Designing a nanobody against the chaperone HscC

The target is the molecular chaperone HscC from Enterobacterales, possibly just one domain of it: MDNATLAIGIDLGTTNSLIAVWQDGAAQLIPNKFGEYLTPSIISMDENKQILVGKPAAARKTSHPDKTAALFKRAMGSNTHWHLGEESFNAPELSSLVLRSLKEDAEDYLQQPIKDVVISVPAYFSDEQRKHTRLAAELAGLNAVRFDQ

The starting nanobody, numbered sequentially rather than by an antibody scheme, is: QVQLQESGGGLVQAGGSLRLSCAASGHTSGILAMGWFRQAPGKEREFVGAIITALGMTSYADSVKDRFTISRDNAKNTVYLEMNNLKPEDTAVYYCAAGRVVGGIVTSEKSYDYWGQGTQVTVSS

Predicted starting complex, target first:
Amino acid sequence: MDNATLAIGIDLGTTNSLIAVWQDGAAQLIPNKFGEYLTPSIISMDENKQILVGKPAAARKTSHPDKTAALFKRAMGSNTHWHLGEESFNAPELSSLVLRSLKEDAEDYLQQPIKDVVISVPAYFSDEQRKHTRLAAELAGLNAVRFDQ
Amino acid sequence: QVQLQESGGGLVQAGGSLRLSCAASGHTSGILAMGWFRQAPGKEREFVGAIITALGMTSYADSVKDRFTISRDNAKNTVYLEMNNLKPEDTAVYYCAAGRVVGGIVTSEKSYDYWGQGTQVTVSS
Repeated sequence: MDNATLAIGIDLGTTNSLIAVWQDGAAQLIPNKFGEYLTPSIISMDENKQILVGKPAAARKTSHPDKTAALFKRAMGSNTHWHLGEESFNAPELSSLVLRSLKEDAEDYLQQPIKDVVISVPAYFSDEQRKHTRLAAELAGLNAVRFDQ
Repeated sequence: QVQLQESGGGLVQAGGSLRLSCAASGHTSGILAMGWFRQAPGKEREFVGAIITALGMTSYADSVKDRFTISRDNAKNTVYLEMNNLKPEDTAVYYCAAGRVVGGIVTSEKSYDYWGQGTQVTVSS
């Protein structure tokens, strides 16, 4: 009796991201480590070269713009790069850091590992944009079993 | 502030169908779910169904499961309630609700910050 019947949904949004679980006919939003359901889609690198995701990263947008990346979903499928200090990242890499944070939140909430997810994407996303989104999921240790619109 | 406007209510014979709409306007950026509740005369308001708007994940009360379907048009900030095989016990004022879903529980009235004025659905025998 071990078939995983959990359905995990992720909205990897331009400004904010969220994760929810569906089980037995009911949906449940999963809180992040701050007790909030929205995680800002923002990455920042601190002075110790540690990656900050979401709310802590958003707090650094104005004070440390050269170490902070936002709005990177807009560049899925392109060659755009961000420099966070000396480190260079593309859109799938930055997106994977958000996805990893959501994965960890879900695992903490559910007290079990997760792997398979459904990721919502815009209806207009091209095959290349979907490929980059799948790559972001893979880099985060997730399997995007399908995309929903 | 968020404003919700329901439409589509009316009188229908048992076995019939109706589609309710709820259009959201204003500052909707913090809204995580939209849902439907109903209140029959002399009864407490009860949960009907809800959708987590960004994900399309739905939840339904057992009494309407398999007969009612919620969908969303993201471009119009509108949710719909398709009601099929209607029964006299479905007669109620139907309210649209939207909120931040405190506690993550979409079935609780306390999860919804904004409410519409309601639309009457009457199902005759």

Every structure and outcome here is computed rather than measured, with each swap judged by how a prediction rates the interface.

1. What does L55W/T58Y do to the nanobody's CDR2 loop? Leu55 rests against the target's Gly9, Ile10, Asp11, Leu18 and Ala20, while the backbone of Thr58 hydrogen-bonds to the target's Trp22. The design comes out far behind the starting nanobody in the prediction. No reliable bound arrangement emerges. The larger aromatic side chains may crowd the target's strands, but the blame cannot be assigned to either swap.

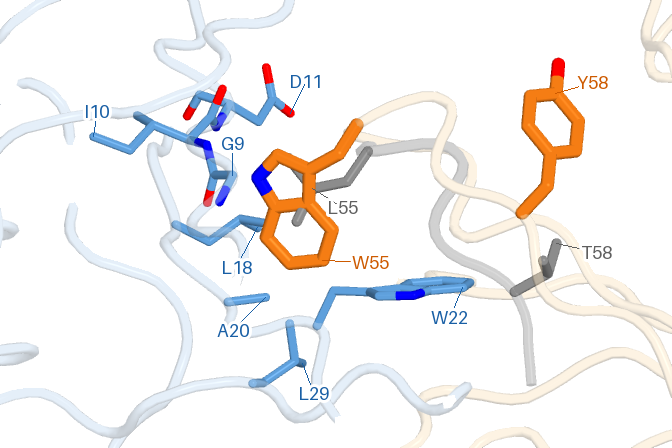
L55W/T58Y near the target's Asp11, Leu18 and Trp22, with old side chains in gray, new ones in orange and target residues in blue. Here and below, any dashes link polar atoms that lie close in one sampled model; the text goes by what most predictions agree on, which may be fewer bonds.

2. How does V101L fare in CDR3, where Val101 lies against the target's Leu29? The swap is predicted to impair binding, so the starting sequence stays. Leu101 still meets Leu29, and the nanobody's Ser59 picks up a contact with the target's Ala26. These contacts do not explain the setback, though valine's shorter, branched shape may suit the loop better.

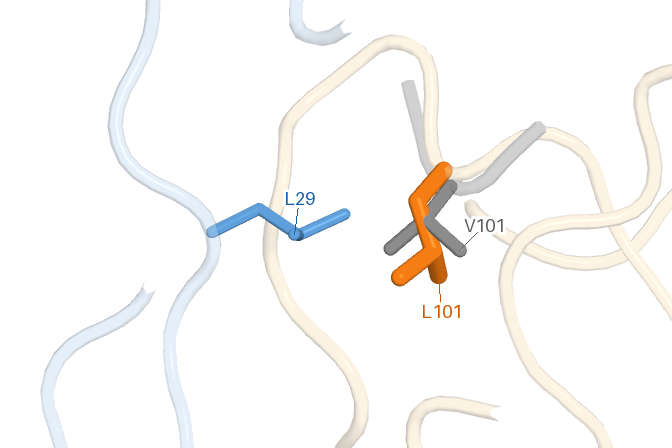
V101L beside the target's Leu29.

3. What happens when L32Y/G104R changes CDR1 and CDR3 together? Leu32 touches the target's Leu29, Tyr37 and Leu38, and the Gly104 backbone hydrogen-bonds to its Gln28 and Tyr37. The modelled interface deteriorates sharply, and the nanobody can no longer be placed with confidence. Both swaps add bulk near the target's Tyr37, so either could be disrupting a close fit.

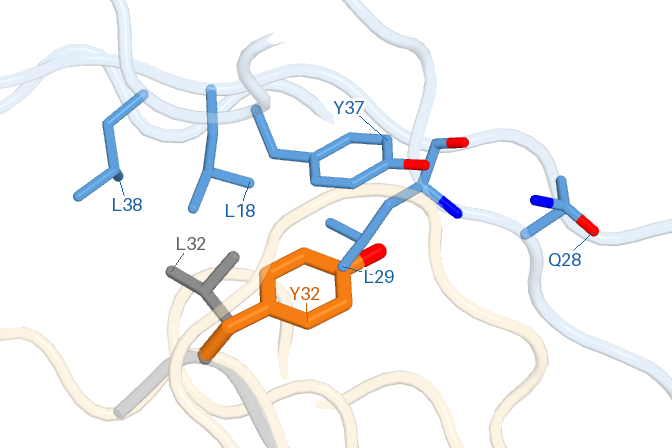
L32Y, overlaid on the earlier design's pose, near the target's Leu29, Tyr37 and Leu38.

4. What comes of enlarging two hydrophobic residues with M57F/V106I? Met57 in CDR2 contacts the target's Ile8, Ala20, Val21, Trp22 and Ala27, while Val106 in CDR3 only grazes Ala27. This pair comes out ahead in the prediction and becomes the best design so far. Phe57 gives up Ala27, keeps the other partners and adds Ala7 and Gly9, while Ile106 settles against Ala27. Fuller coverage of these largely nonpolar strands is a plausible reason, although neither swap can take the credit alone.

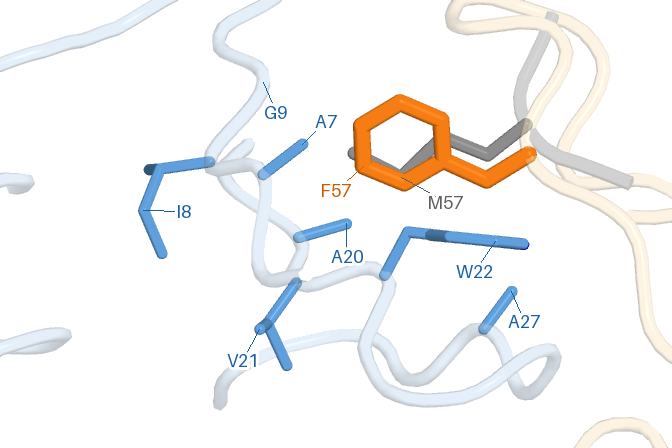
M57F among the target's Ala7, Ile8, Gly9, Ala20, Val21, Trp22 and Ala27.

5. With Phe57 and Ile106 carried forward, what is the effect of T58I/G104L? Both original residues hydrogen-bond through their backbones, Thr58 to the target's Trp22 and Gly104 to its Tyr37. The combination is predicted to be severely damaging and yields no trustworthy complex. Glycine can adopt backbone shapes that leucine cannot easily match, which makes position 104 a suspect, but T58I may contribute too.

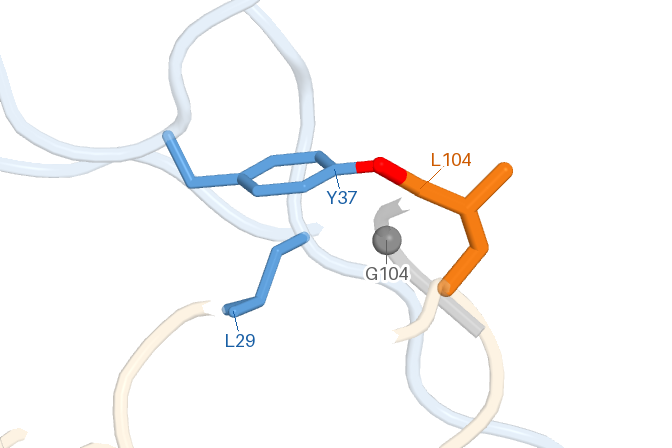
G104L near the target's Leu29 and Tyr37.

6. How does the polar swap I106T work out where Ile106 leans on the target's Ala27? In the prediction it falls far behind the best design so far. Thr106 hydrogen-bonds to the Ala27 backbone, the nanobody's Phe57 now touches Ala27, and its Gly104 forms a main-chain hydrogen bond with the target's Leu29. These additions apparently cannot replace isoleucine's nonpolar packing. A polar group must shed water to bond at an interface, so an extra hydrogen bond need not be a net gain.

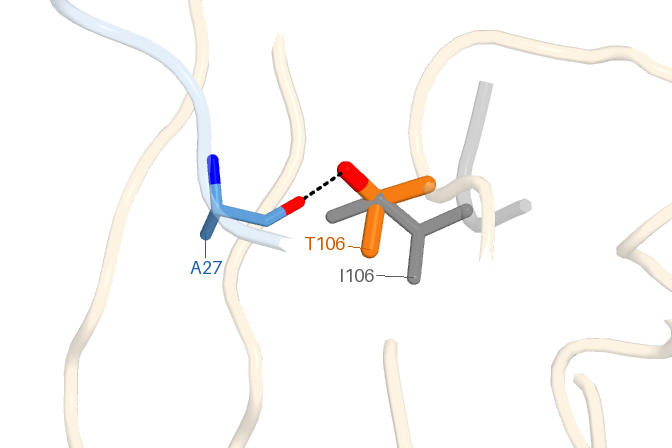
I106T next to the target's Ala27.

7. Does adding a hydroxyl with A54S make a difference? Ala54 in CDR2 touches the target's Asp11, and its backbone hydrogen-bonds to the target's Ser120. The swap is predicted to be tolerated, with essentially no change, and is not kept. Ser54 preserves both interactions and adds a hydrogen bond to Asp11, while the nanobody's framework residue Arg72 bonds to the backbone of the target's Gln149. The new bonds may only repay the cost of displacing water.

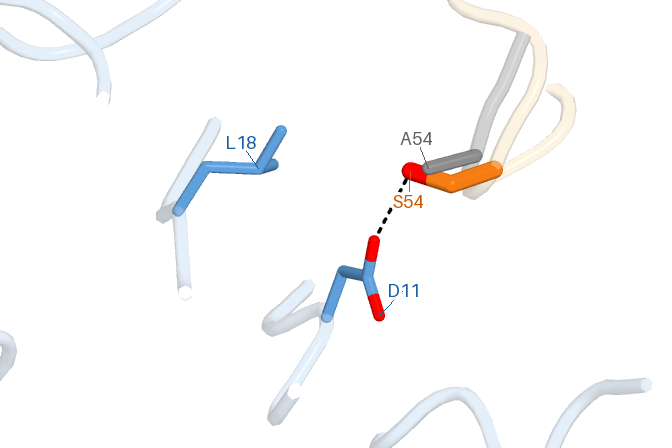
A54S with the target's Asp11 and Leu18.

8. What follows from I52P, given that Ile52 in CDR2 sits against the target's Ala27 and Leu29? Binding is predicted to be greatly impaired, and no convincing placement of the nanobody is found. Proline restricts the backbone and lacks isoleucine's reach, so it could both distort the loop and remove useful hydrophobic contact.

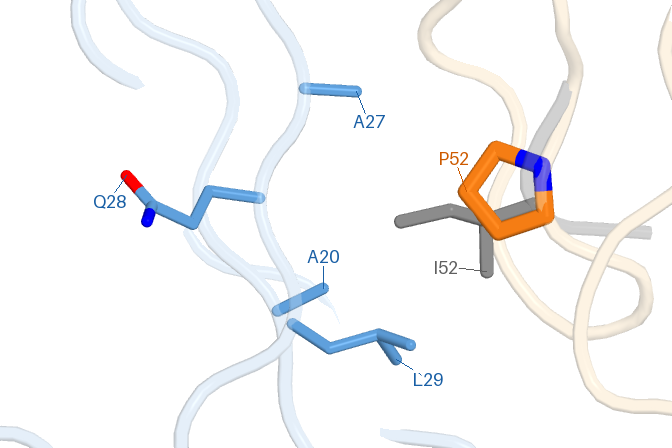
I52P, superimposed on the earlier design's pose, near the target's Ala20, Ala27, Gln28 and Leu29.

9. And what about I52T, at the same contact with the target's Ala27 and Leu29? This design also lands far behind in the prediction, with its bound position uncertain. Threonine branches like isoleucine and has none of proline's ring constraint, but it is smaller and polar. Together, the two swaps suggest that position 52 needs enough nonpolar bulk to reach its partners.

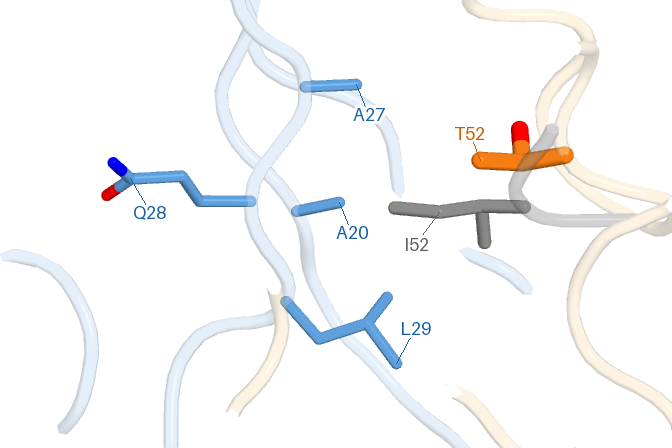
I52T alongside the target's Ala20, Ala27, Gln28 and Leu29.

10. How does CDR3 respond to G103F, where the Gly103 backbone hydrogen-bonds to the target's Tyr37? The modelled interface deteriorates badly. Phe103 retains that bond, so the contacts offer no explanation. One possibility is that the loop relies on glycine's flexibility or small size to sit comfortably here.

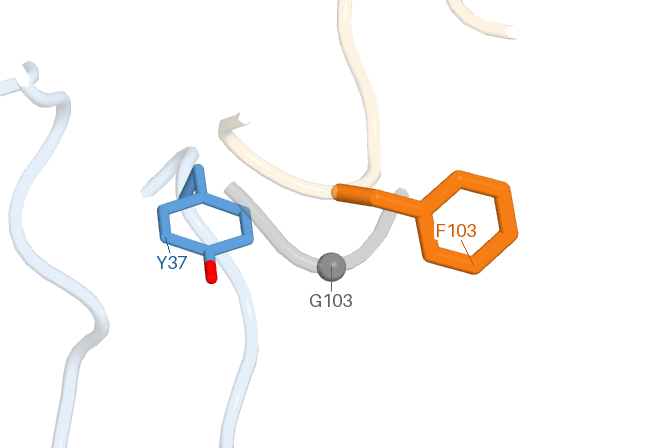
G103F beside the target's Tyr37.

11. What if I52V/L55W shrinks one CDR2 side chain and enlarges another? Ile52 meets the target's Ala27 and Leu29, and Leu55 covers its Gly9, Ile10, Asp11, Leu18 and Ala20. The pair is predicted to be highly damaging, leaving no dependable model of the complex. Both designs containing Trp55 fare poorly, which hints that it is too large. It is not tested alone, however, and trimming Ile52 could also be costly.

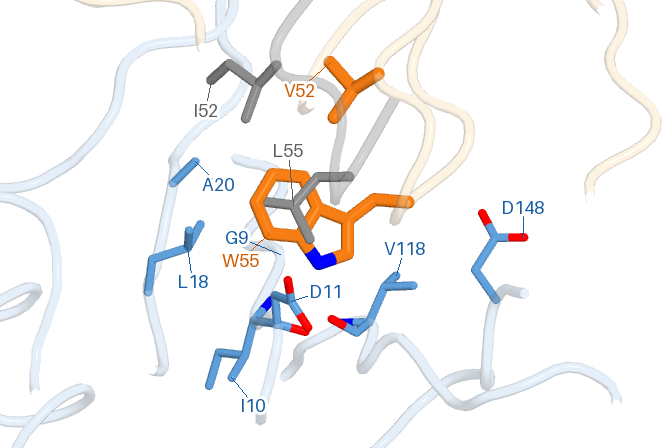
I52V/L55W with target residues including Gly9, Asp11, Leu18, Val118 and Asp148.

12. What does G104K do as a single swap? Gly104 holds the target's Tyr37 through a backbone hydrogen bond, which lysine could in principle also make. The prediction puts this design far behind and gives it no well-defined binding position. This time the loss belongs to position 104 alone, and it suggests that the loop needs either glycine's backbone freedom or its lack of a side chain.

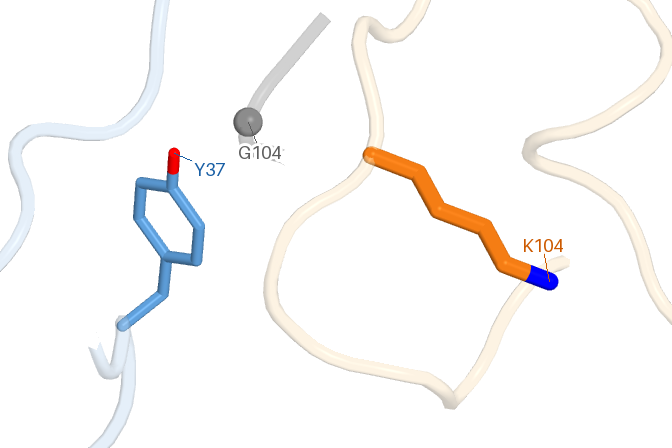
G104K near the target's Tyr37.

13. How does L32Q play out in CDR1? In the best design so far, Leu32 nestles against the target's Leu29 and Leu38. The swap is predicted to impair binding. Gln32 stays in touch with Leu38 but loses Leu29, probably because a polar amide is a poorer partner for two leucines than another hydrocarbon side chain is.

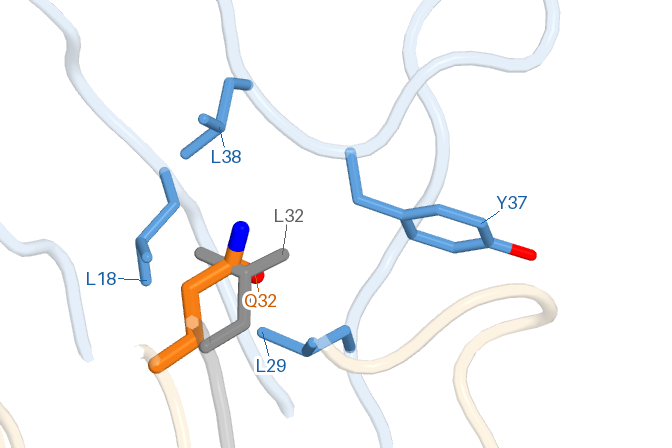
L32Q among the target's Leu18, Leu29, Tyr37 and Leu38.

14. What changes when L55F puts a ring where Leu55 contacts the target's Gly9, Ile10, Asp11, Leu18 and Ala20? The result is a steep deterioration of the modelled interface. Phe55 touches the very same residues, so lost partners cannot account for it. Shape is a likelier cause: a flat, rigid ring may fit this spot less well than leucine, which would also agree with the tryptophan designs.

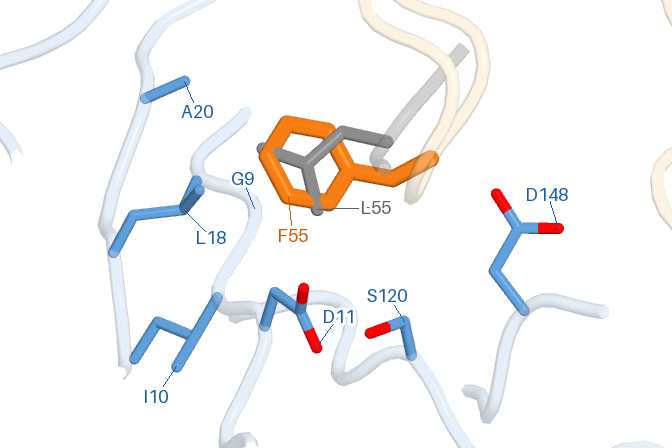
L55F with the target's Gly9, Ile10, Asp11, Leu18 and Ala20.

15. Where does G104D lead, placing an acid at the glycine whose backbone bonds to the target's Tyr37? It is predicted to be very damaging. Asp104 loses the hydrogen bond and only brushes Tyr37. Since lysine and aspartate carry opposite charges and both do badly, the trouble probably lies in giving up glycine. The paired designs with arginine or leucine here are consistent with that reading.

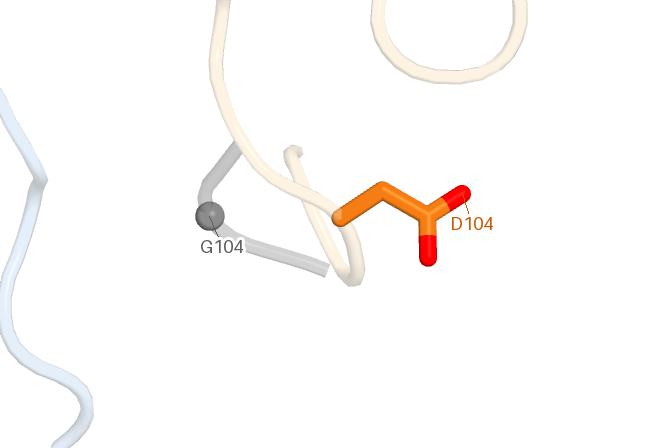
G104D, with the earlier nanobody overlaid on the new pose and no target residue close enough to draw.

16. Does the branching of the side chain matter in I106L, where Ile106 rests on the target's Ala27? The two designs come out about level in the prediction, and Ile106 stays. Leu106 makes the same contact with Ala27. Set beside the threonine result, this suggests that nonpolar bulk counts for more than exact shape at this position.

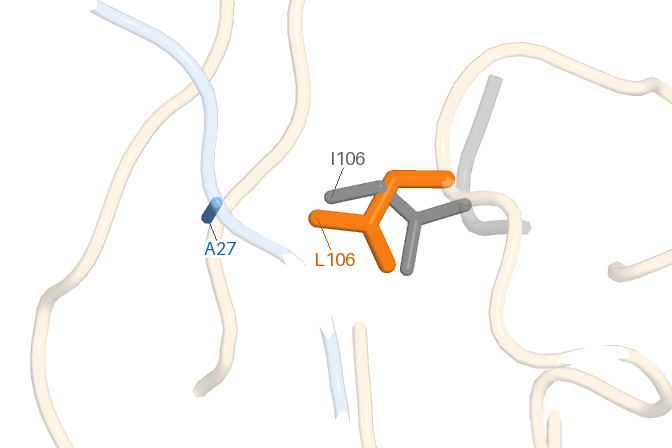
I106L next to the target's Ala27.

17. What is the effect of I105R, at a CDR3 position where Ile105 has no consistent contact with the target? The modelled interface improves, making this the best design so far. Arg105 itself only skims the target's Gln28. Elsewhere, the nanobody's Leu32 and Val101 gain contact with the target's Tyr37, while Gly103 loses its backbone bond to that residue. The benefit may therefore be indirect, with the loops settling differently around Tyr37.

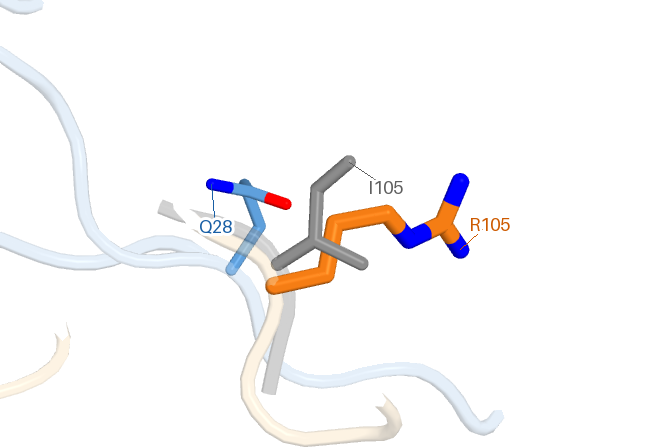
I105R near the target's Gln28.

18. With Arg105 now included, how does L32D/L55I perform? Leu32 lies against the target's Leu29, Tyr37 and Leu38, and Leu55 against its Gly9, Ile10, Asp11, Leu18 and Ala20. The swaps are predicted to impair binding severely, and no credible bound structure results. Aspartate brings a charge to a hydrophobic patch where even glutamine is disfavored, while isoleucine moves the branch point at a seemingly shape-sensitive site. Either or both could be responsible.

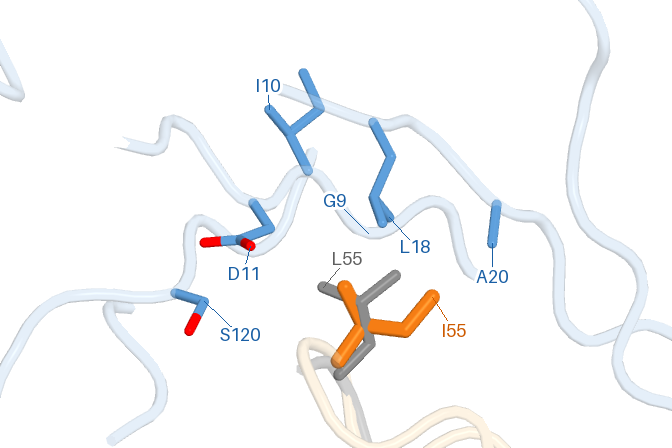
L55I, overlaid on the earlier design's pose, with the target's Gly9, Ile10, Asp11, Leu18, Ala20 and Ser120.

The best design overall is design 17, which carries M57F/I105R/V106I. It comes out far ahead of the starting nanobody in the prediction, and its interface is modelled with confidence.

Its sequence is: QVQLQESGGGLVQAGGSLRLSCAASGHTSGILAMGWFRQAPGKEREFVGAIITALGFTSYADSVKDRFTISRDNAKNTVYLEMNNLKPEDTAVYYCAAGRVVGGRITSEKSYDYWGQGTQVTVSS

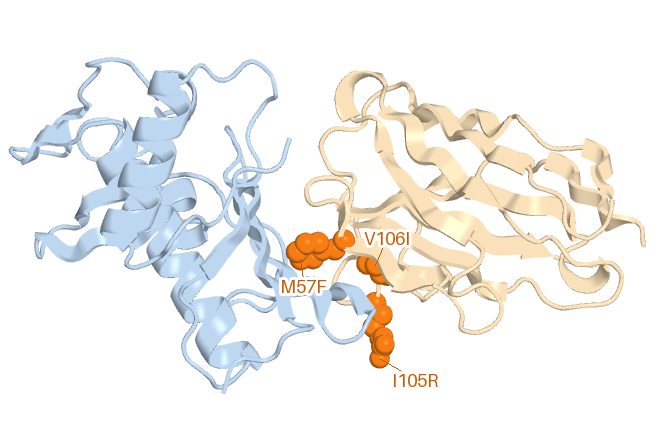
The whole complex, with HscC in pale blue, the nanobody in pale orange and the side chains changed by M57F/I105R/V106I as orange spheres.

So what does HscC want from a binder? The predictions favor well-fitted hydrophobic side chains across its strands. In the nanobody's CDR2, that means isoleucine at 52 against the target's Ala27 and Leu29, and leucine at 55 over Gly9 to Asp11, Leu18 and Ala20. Phenylalanine at 57 covers the target's Ala7 to Gly9 and Ala20 to Trp22, and is favored in combination with isoleucine or leucine at 106, on Ala27. Around the target's Leu29 and its Tyr37 loop, the preferred nanobody residues are leucine at 32, valine at 101 and glycine at both 103 and 104.

Polar contacts complete the modelled interface. The nanobody's Ala54, Thr58 and Gly104 use their backbones to bond to the target's Ser120, Trp22 and Tyr37, respectively. Its Ser59 bonds to the target's Ala27 backbone, and its Arg72 forms a salt bridge with the target's Asp148. Serine is tolerated at 54, and arginine is favored over isoleucine at 105, on the fringe of the interface.

The predictions argue against aromatic rings at 55, polar residues at 32 or 106, threonine or proline at 52, leucine at 101, and replacing either Gly103 or Gly104. They also give little reason to chase extra hydrogen bonds on this surface, especially at the expense of a good hydrophobic fit.